# A nanobody against mycoredoxin 1

A phenylalanine stands out from the Cys-Pro-Phe-Cys motif of our target, mycoredoxin 1 from Corynebacterium. With the neighboring proline and a nearby tryptophan, it forms a hydrophobic patch bordered by polar side chains.

Target sequence: MSDPVTIYMTDWCPFCKKLISNLDRTETPYTLINVDEDTEAATWVESVNEGNRVVPTVRYSDGTHATNPPAGDVRGKHAELSA

Starting nanobody: EVQLVESGGGLVQPGGSLRLSCAASGGTSSGYFDGWFRQAPGKEREFVAAINTRTGDTAYADSVKGRFTISADNSKNTAYLQMNSLKPEDTAVYYCAKANRYGRLDWGQGTLVTVSS

Computed backbone of the complex, before any changes:
Amino acid sequence: MSDPVTIYMTDWCPFCKKLISNLDRTETPYTLINVDEDTEAATWVESVNEGNRVVPTVRYSDGTHATNPPAGDVRGKHAELSA
Amino acid sequence: EVQLVESGGGLVQPGGSLRLSCAASGGTSSGYFDGWFRQAPGKEREFVAAINTRTGDTAYADSVKGRFTISADNSKNTAYLQMNSLKPEDTAVYYCAKANRYGRLDWGQGTLVTVSS
Repeated sequence: MSDPVTIYMTDWCPFCKKLISNLDRTETPYTLINVDEDTEAATWVESVNEGNRVVPTVRYSDGTHATNPPAGDVRGKHAELSA
Repeated sequence: EVQLVESGGGLVQPGGSLRLSCAASGGTSSGYFDGWFRQAPGKEREFVAAINTRTGDTAYADSVKGRFTISADNSKNTAYLQMNSLKPEDTAVYYCAKANRYGRLDWGQGTLVTVSS
């Protein structure tokens, strides 16, 4: 079973750490992709952010995405996609 | 090439306040990350605070929450760190950093903050 939520991130990014920590606290499952280690992932992130490699960027299983979303939005979208 | 210049450091007594500035010139910042890190003698550089100037989202290290406030003025390409209720543990060289479009950080040269009686 794949997670409805994929987080494109880097290890150094405090906004990524903040999002991940909040999702962990609420036990919201996700998959992480480190854009420093995956060129095609980095290219996709740039394509949805005006050419900027913005992290965190979240991709959902329904094909939508959110750039630097608050954890509450991610949790709500996860619940919606899991229904 | 982006040049970052920190200012506002100095000597202050415990409980005091300082405001640091990070002025950018000569390049392009993505606006998705403007932040401050600090390094005390003999320690590794640690995260302090960051702002995403496009969304207004902020993040703080636990050790500074409630005392430090990050802000930015995009018209001046300048980020600010307001530091209140300073403690001796806040003594460090403070570095600003801004992400370029590839997510790499450009760094300033640092400004020293000393909190001592």

All structures and binding outcomes here are computed, and none is measured. Numbering runs sequentially along each chain, not by an antibody scheme, and every swap is in the binder.

That phenylalanine is target Phe15. At the start, the binder surrounds it with Phe33 from CDR1 and Ala50, Asn52, Asp57 and Ala59 from CDR2. CDR3 lies along target Trp12 and the target loop from Gly51 to Arg53. Note that both chains have an Asn52.

## CDR2 at Phe15, CDR3 at Trp12 and Arg53

We begin with Asn52→Ile + Asp57→Ser + Gly103→Leu. Binder Asn52 and Asp57 rest on target Phe15, Asp57 forms a salt bridge with target Lys18, and Gly103 only grazes target Trp12 and Arg53. The predicted direction for binding is upward, and this variant becomes the running best.

Ile52 still meets target Phe15, while Ser57 gives up the salt bridge. Leu103 settles against target Trp12, Arg53 and Val55, and Tyr102 now reaches target Glu46. Burying more nonpolar surface may explain the gain, though this variant alone cannot assign credit.

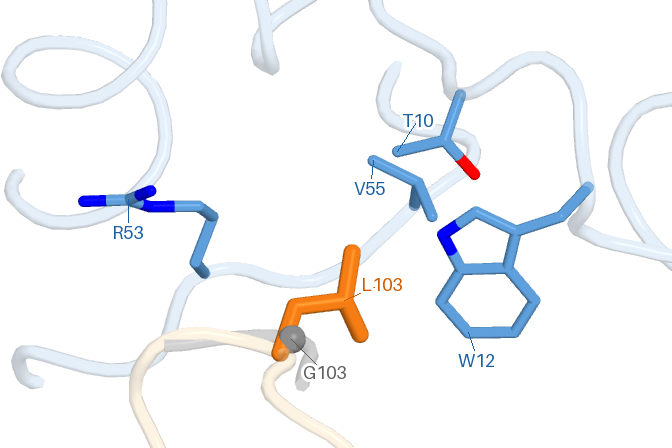
Gly103→Leu, with the old residue in gray, the new in orange, and target Thr10, Trp12, Arg53 and Val55 in blue. In every panel, a dashed line is a polar contact in that particular model; the text counts only contacts that most of the models share.

Ser57→Asp replaces a serine that brushes target Phe15 and Asn68. I'd call it about neutral for predicted binding, so the running best keeps serine. The aspartate hydrogen-bonds to target Asn68, perhaps earning just enough to repay the cost of shedding water.

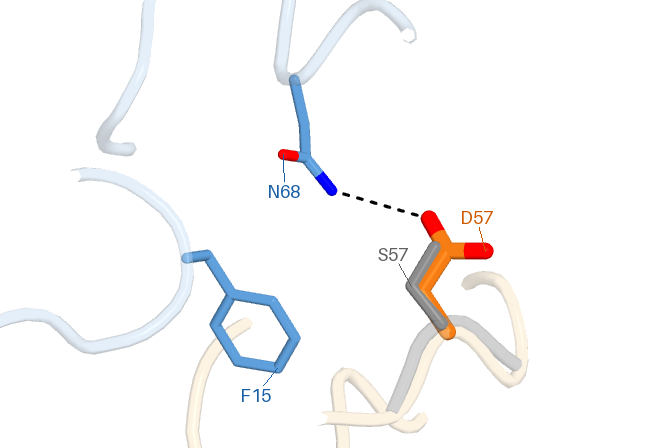
Ser57→Asp beside target Phe15 and Asn68.

Arg101→Lys + Tyr102→Phe + Leu103→Gly changes a stretch of CDR3. Arg101 lies against target Asn52 and makes a backbone hydrogen bond with target Arg53. Tyr102 touches target Glu46 and Arg53, and Leu103 covers target Trp12, Arg53 and Val55. The combination seems to hurt modelled binding badly and is dropped.

Lys101 keeps the arginine's contacts, but Phe102 loses target Glu46 and Gly103 hardly reaches the target. A new salt bridge from binder Arg104 to target Asp36 apparently cannot compensate.

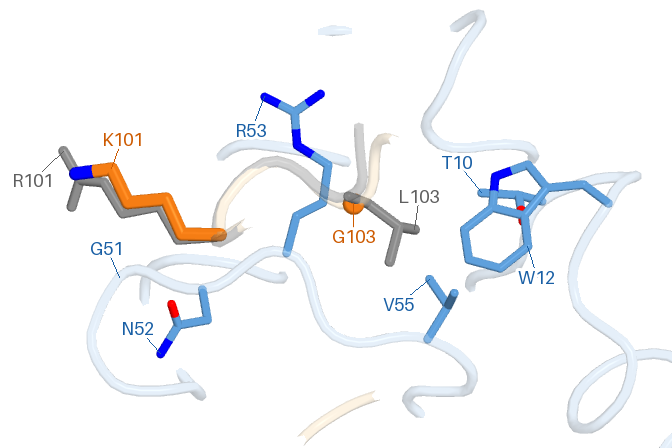
Arg101→Lys and Leu103→Gly with target Trp12, Asn52, Arg53 and Val55.

Leu103→Gly alone removes the side chain lying on target Trp12, Arg53 and Val55. Per the model, it probably impairs recognition severely, so leucine stays. Glycine makes only glancing contact, and its neighbors suffer too: Arg101 leaves target Asn52 and Tyr102 leaves target Glu46. We can infer that leucine both fills a hydrophobic niche and steadies CDR3.

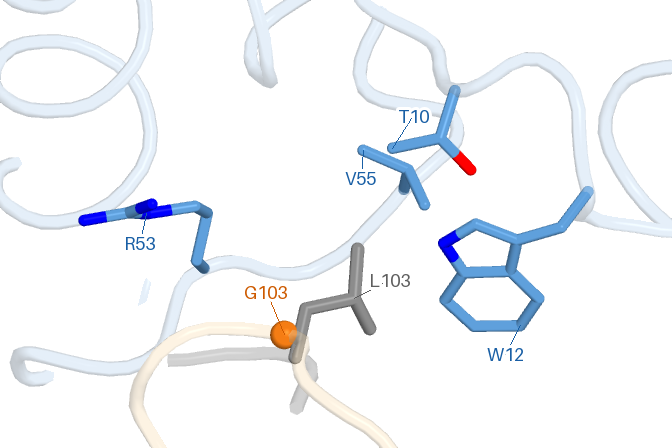
Leu103→Gly with target Thr10, Trp12, Arg53 and Val55.

## CDR1 and the other binding loops

Next is Tyr32→Ser + Thr55→Pro + Ser57→Ala. Tyr32 leans on target Asn52 and Val54, Thr55 skims target Asn68, and Ser57 skims target Phe15 and Asn68. Computed association is strongly disfavored relative to the running best.

Pro55 gains contact with target Asn68 and Ala57 with target Phe15, but Ser32 holds nothing consistently. Losing the ring is a plausible cause, as is proline's constraint on CDR2.

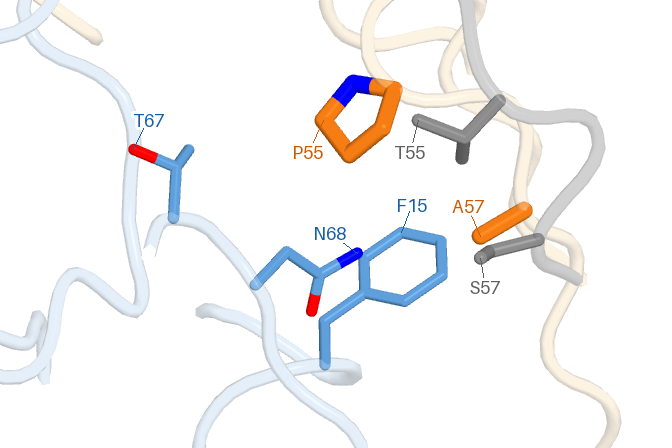
Ser57→Ala and Thr55→Pro near target Phe15, Thr67 and Asn68.

In Ser30→Lys + Arg101→Glu + Leu103→Ile, the serine grazes target Asn52, the arginine holds target Asn52 and Arg53, and the leucine fills its niche. Predicted binding moves sharply downward. The binder cannot be placed reliably, so no contacts explain the result. Charge reversal near acidic target residues or isoleucine's different branching could contribute.

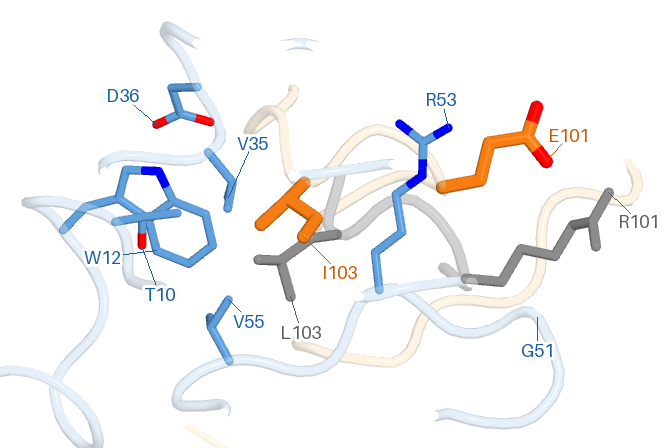
Leu103→Ile and Arg101→Glu with target Trp12, Asp36, Arg53 and Val55.

Tyr32→Pro + Ala59→Gln + Leu103→Asp alters the contacts with target Asn52 and Val54, with target Phe15, and with the leucine's niche, respectively. I'd call it a heavy loser for predicted binding. Its position on the target is uncertain, but burying a carboxylate where leucine sat would likely be costly, and proline may distort CDR1.

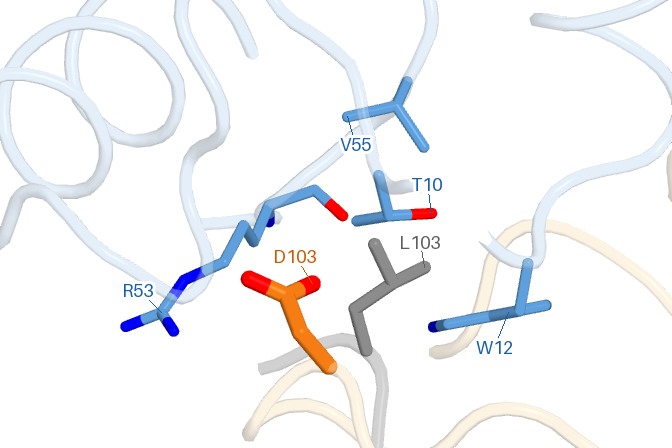
Leu103→Asp, overlaid on the earlier design's pose, with target Trp12, Arg53 and Val55.

Consider Tyr32→Leu + Ile52→Gly + Thr55→Tyr. The outgoing tyrosine meets target Asn52 and Val54, the isoleucine meets target Phe15, and the threonine brushes target Asn68. In the model this seems to hurt binding, and the running best stands.

Leu32 preserves the tyrosine's contacts, Tyr55 finds target Thr67, and binder Arg54 forms a salt bridge with target Glu50. However, Gly52 scarcely reaches target Phe15, and Phe33 loses target Pro14. Gains at the rim appear not to repay a loosened center.

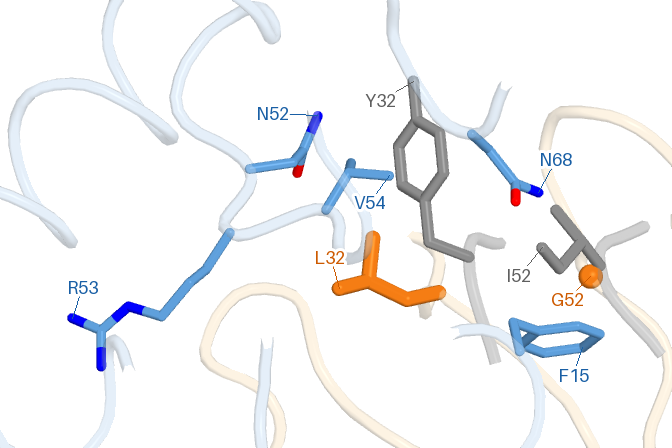
Tyr32→Leu and Ile52→Gly with target Phe15, Asn52, Val54 and Asn68.

Phe33→Met + Ile52→Arg + Leu103→Ile replaces the ring spanning target Trp12, Pro14 and Phe15, the isoleucine on target Phe15, and the leucine in its niche. Per the model, recognition is probably much impaired. No dependable pose emerges, so we can only suspect that the hydrophobic patch tolerates the new shapes or the charge poorly.

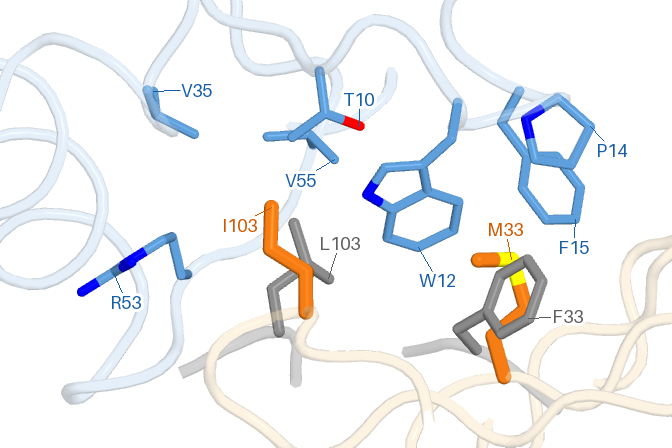
Leu103→Ile and Phe33→Met with target Trp12, Pro14, Phe15 and Val55.

In Arg54→Tyr + Ser57→Gly + Leu103→Ile, the arginine has no regular partner, the serine skims target Phe15 and Asn68, and the leucine lies on target Trp12, Arg53 and Val55. Predicted association is far less favorable than for the running best, and the binding geometry is unresolved. Each variant with Ile103 fares badly, hinting that branching next to the backbone fits poorly, but other swaps always accompany it.

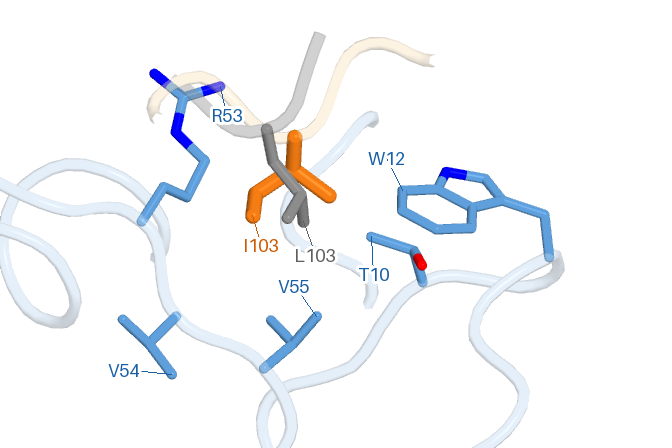
Leu103→Ile with target Trp12, Arg53, Val54 and Val55.

Tyr32→His + Tyr102→Ala + Leu103→Pro changes side chains that together cover target Trp12, Glu46 and the loop from Asn52 to Val55. The computed direction for binding is steeply downward. There is no trustworthy pose to inspect, though lost packing and a proline-constrained CDR3 are reasonable suspects.

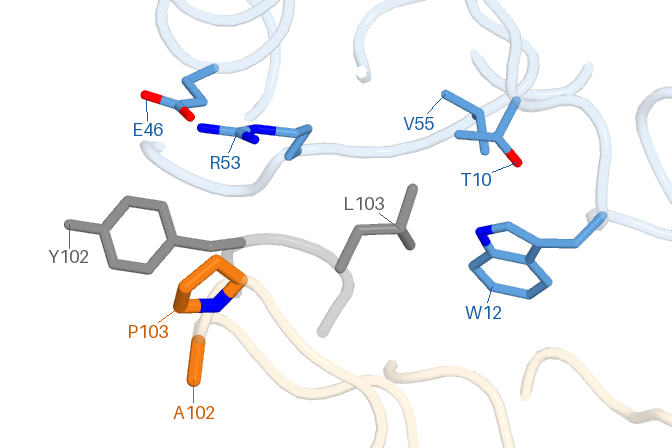
Leu103→Pro and Tyr102→Ala, overlaid on the earlier design's pose, with target Trp12, Glu46 and Arg53.

## CDR2 around Phe15 and Asn68, CDR3 along the target loop

The running best still carries only the first variant's swaps when we try Thr55→Asp + Ser57→Asp + Arg101→Lys. Thr55 and Ser57 lightly touch target Asn68, Ser57 also grazes target Phe15, and Arg101 holds target Asn52 and Arg53. I'd call this a winner for predicted binding, and it becomes the running best.

Both aspartates hydrogen-bond to target Asn68, and Asp57 also rests on target Phe15 and forms a salt bridge with target Lys18. Binder Arg54 pairs with target Glu50, while Lys101 keeps the arginine's contacts. Since Asp57 alone was neutral, the gain presumably needs at least one of its companions, perhaps to organize this polar network.

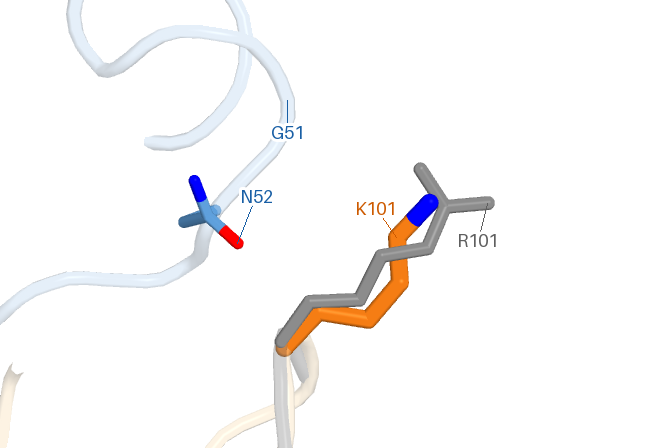
Arg101→Lys beside target Gly51 and Asn52.

Ile52→Asn restores the starting residue where isoleucine now touches target Phe15 and Asn68. The swap seems to help modelled binding and is carried forward. Asparagine stays against target Phe15, and the salt bridge from binder Arg54 to target Glu50 disappears, so the contacts do not explain the gain. An amide may simply suit the polar surroundings better.

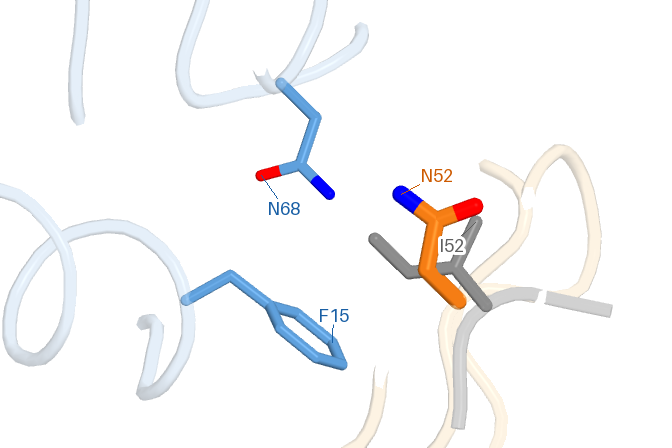
Ile52→Asn beside target Phe15 and Asn68.

Ala50→Thr + Arg54→Tyr + Lys101→Thr replaces residues that touch target Phe15, target Thr67, and target Asn52 and Arg53, respectively. Per the model, recognition probably suffers greatly, and the binder's placement is unclear. Threonine might crowd target Phe15 from position 50 or be too short at position 101.

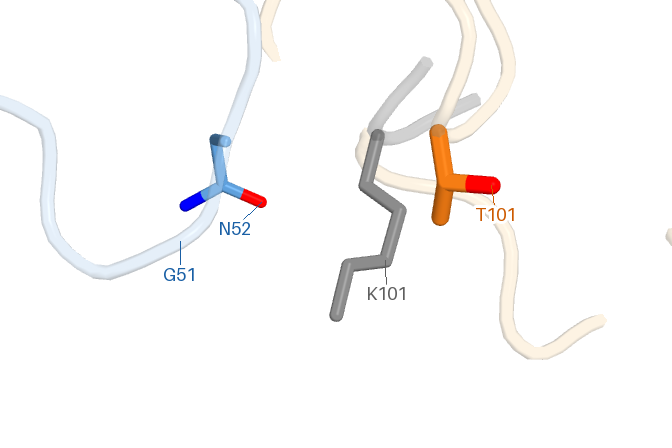
Lys101→Thr, overlaid on the earlier design's pose, with target Gly51 and Asn52.

In Asn52→Asp + Lys101→Arg + Leu103→Gly, the asparagine sits on target Phe15, the lysine on target Asn52 and Arg53, and the leucine now on target Arg53 and Val55. Computed association is heavily disfavored relative to the running best, with no reliable pose. Gly103 was damaging alone and may be enough here, though a charge beside target Phe15 could add to the cost.

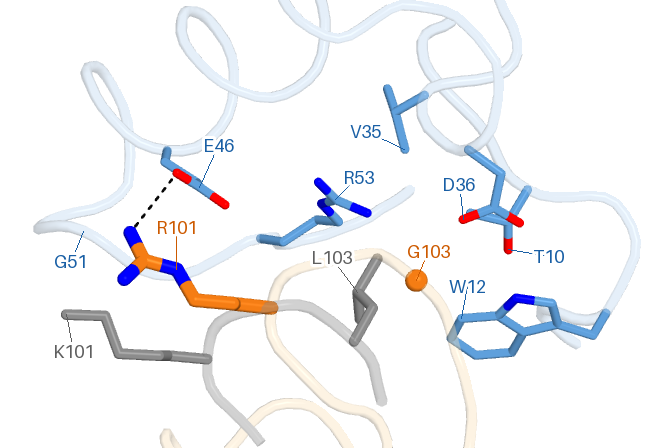
Leu103→Gly and Lys101→Arg with target Trp12, Asp36, Glu46 and Arg53.

Phe33→Met + Ala50→Met + Asn52→Val changes residues that all touch target Phe15, with Phe33 also covering target Trp12 and Pro14. Predicted binding falls a long way. The model settles on no clear arrangement, but losing a flat ring while enlarging a small neighbor could spoil the fit.

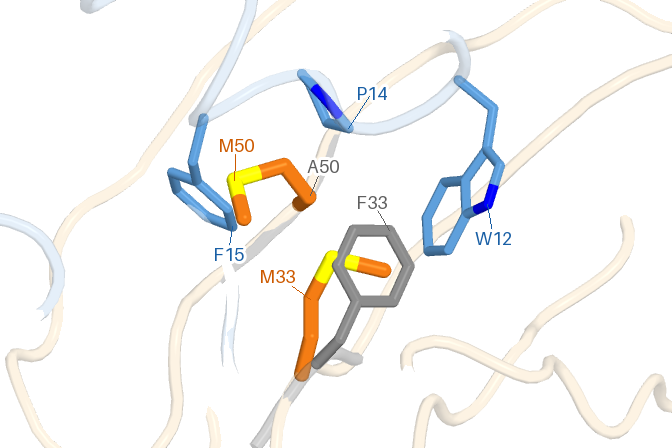
Phe33→Met and Ala50→Met, overlaid on the earlier design's pose, with target Trp12, Pro14 and Phe15.

## The whole interface

The overall best is the variant that restores binder Asn52. It differs from the start by Thr55→Asp + Arg101→Lys + Gly103→Leu, has a confidently modelled interface, and is predicted to bind far better.

Final sequence: EVQLVESGGGLVQPGGSLRLSCAASGGTSSGYFDGWFRQAPGKEREFVAAINTRDGDTAYADSVKGRFTISADNSKNTAYLQMNSLKPEDTAVYYCAKANKYLRLDWGQGTLVTVSS

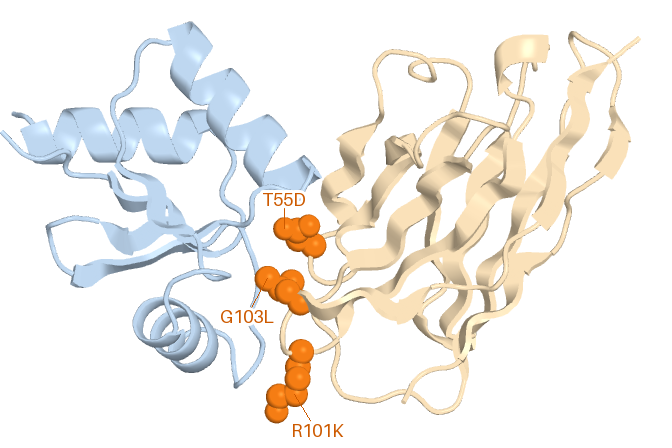
The final complex, with the target pale blue, the binder pale orange, and side chains that differ from the start as orange spheres.

The predictions favor a close-fitting cover for target Trp12, Pro14 and Phe15. The binder supplies aromatic Phe33 and framework Phe47, aliphatic Leu105, and small Ala50 and Ala59, though none is tested alone. At binder position 52, asparagine is preferred to isoleucine in the final setting.

Along the target loop from Asn52 to Val55, the clearest preference is for leucine at binder position 103. Tyr32 and Tyr102 add broad contacts, and either lysine or arginine at 101 preserves the backbone hydrogen bond to target Arg53. At the polar rim, the favored design has aspartates at 55 and 57 facing target Asn68, with the latter also reaching target Lys18.

The predictions argue most directly against glycine at 103. With less certainty, because the swaps come in groups, they disfavor isoleucine, aspartate or proline there, loss of the rings at 32, 33 and 102, and extra bulk at 50 and 59. They also discourage trading central packing for a salt bridge at the edge.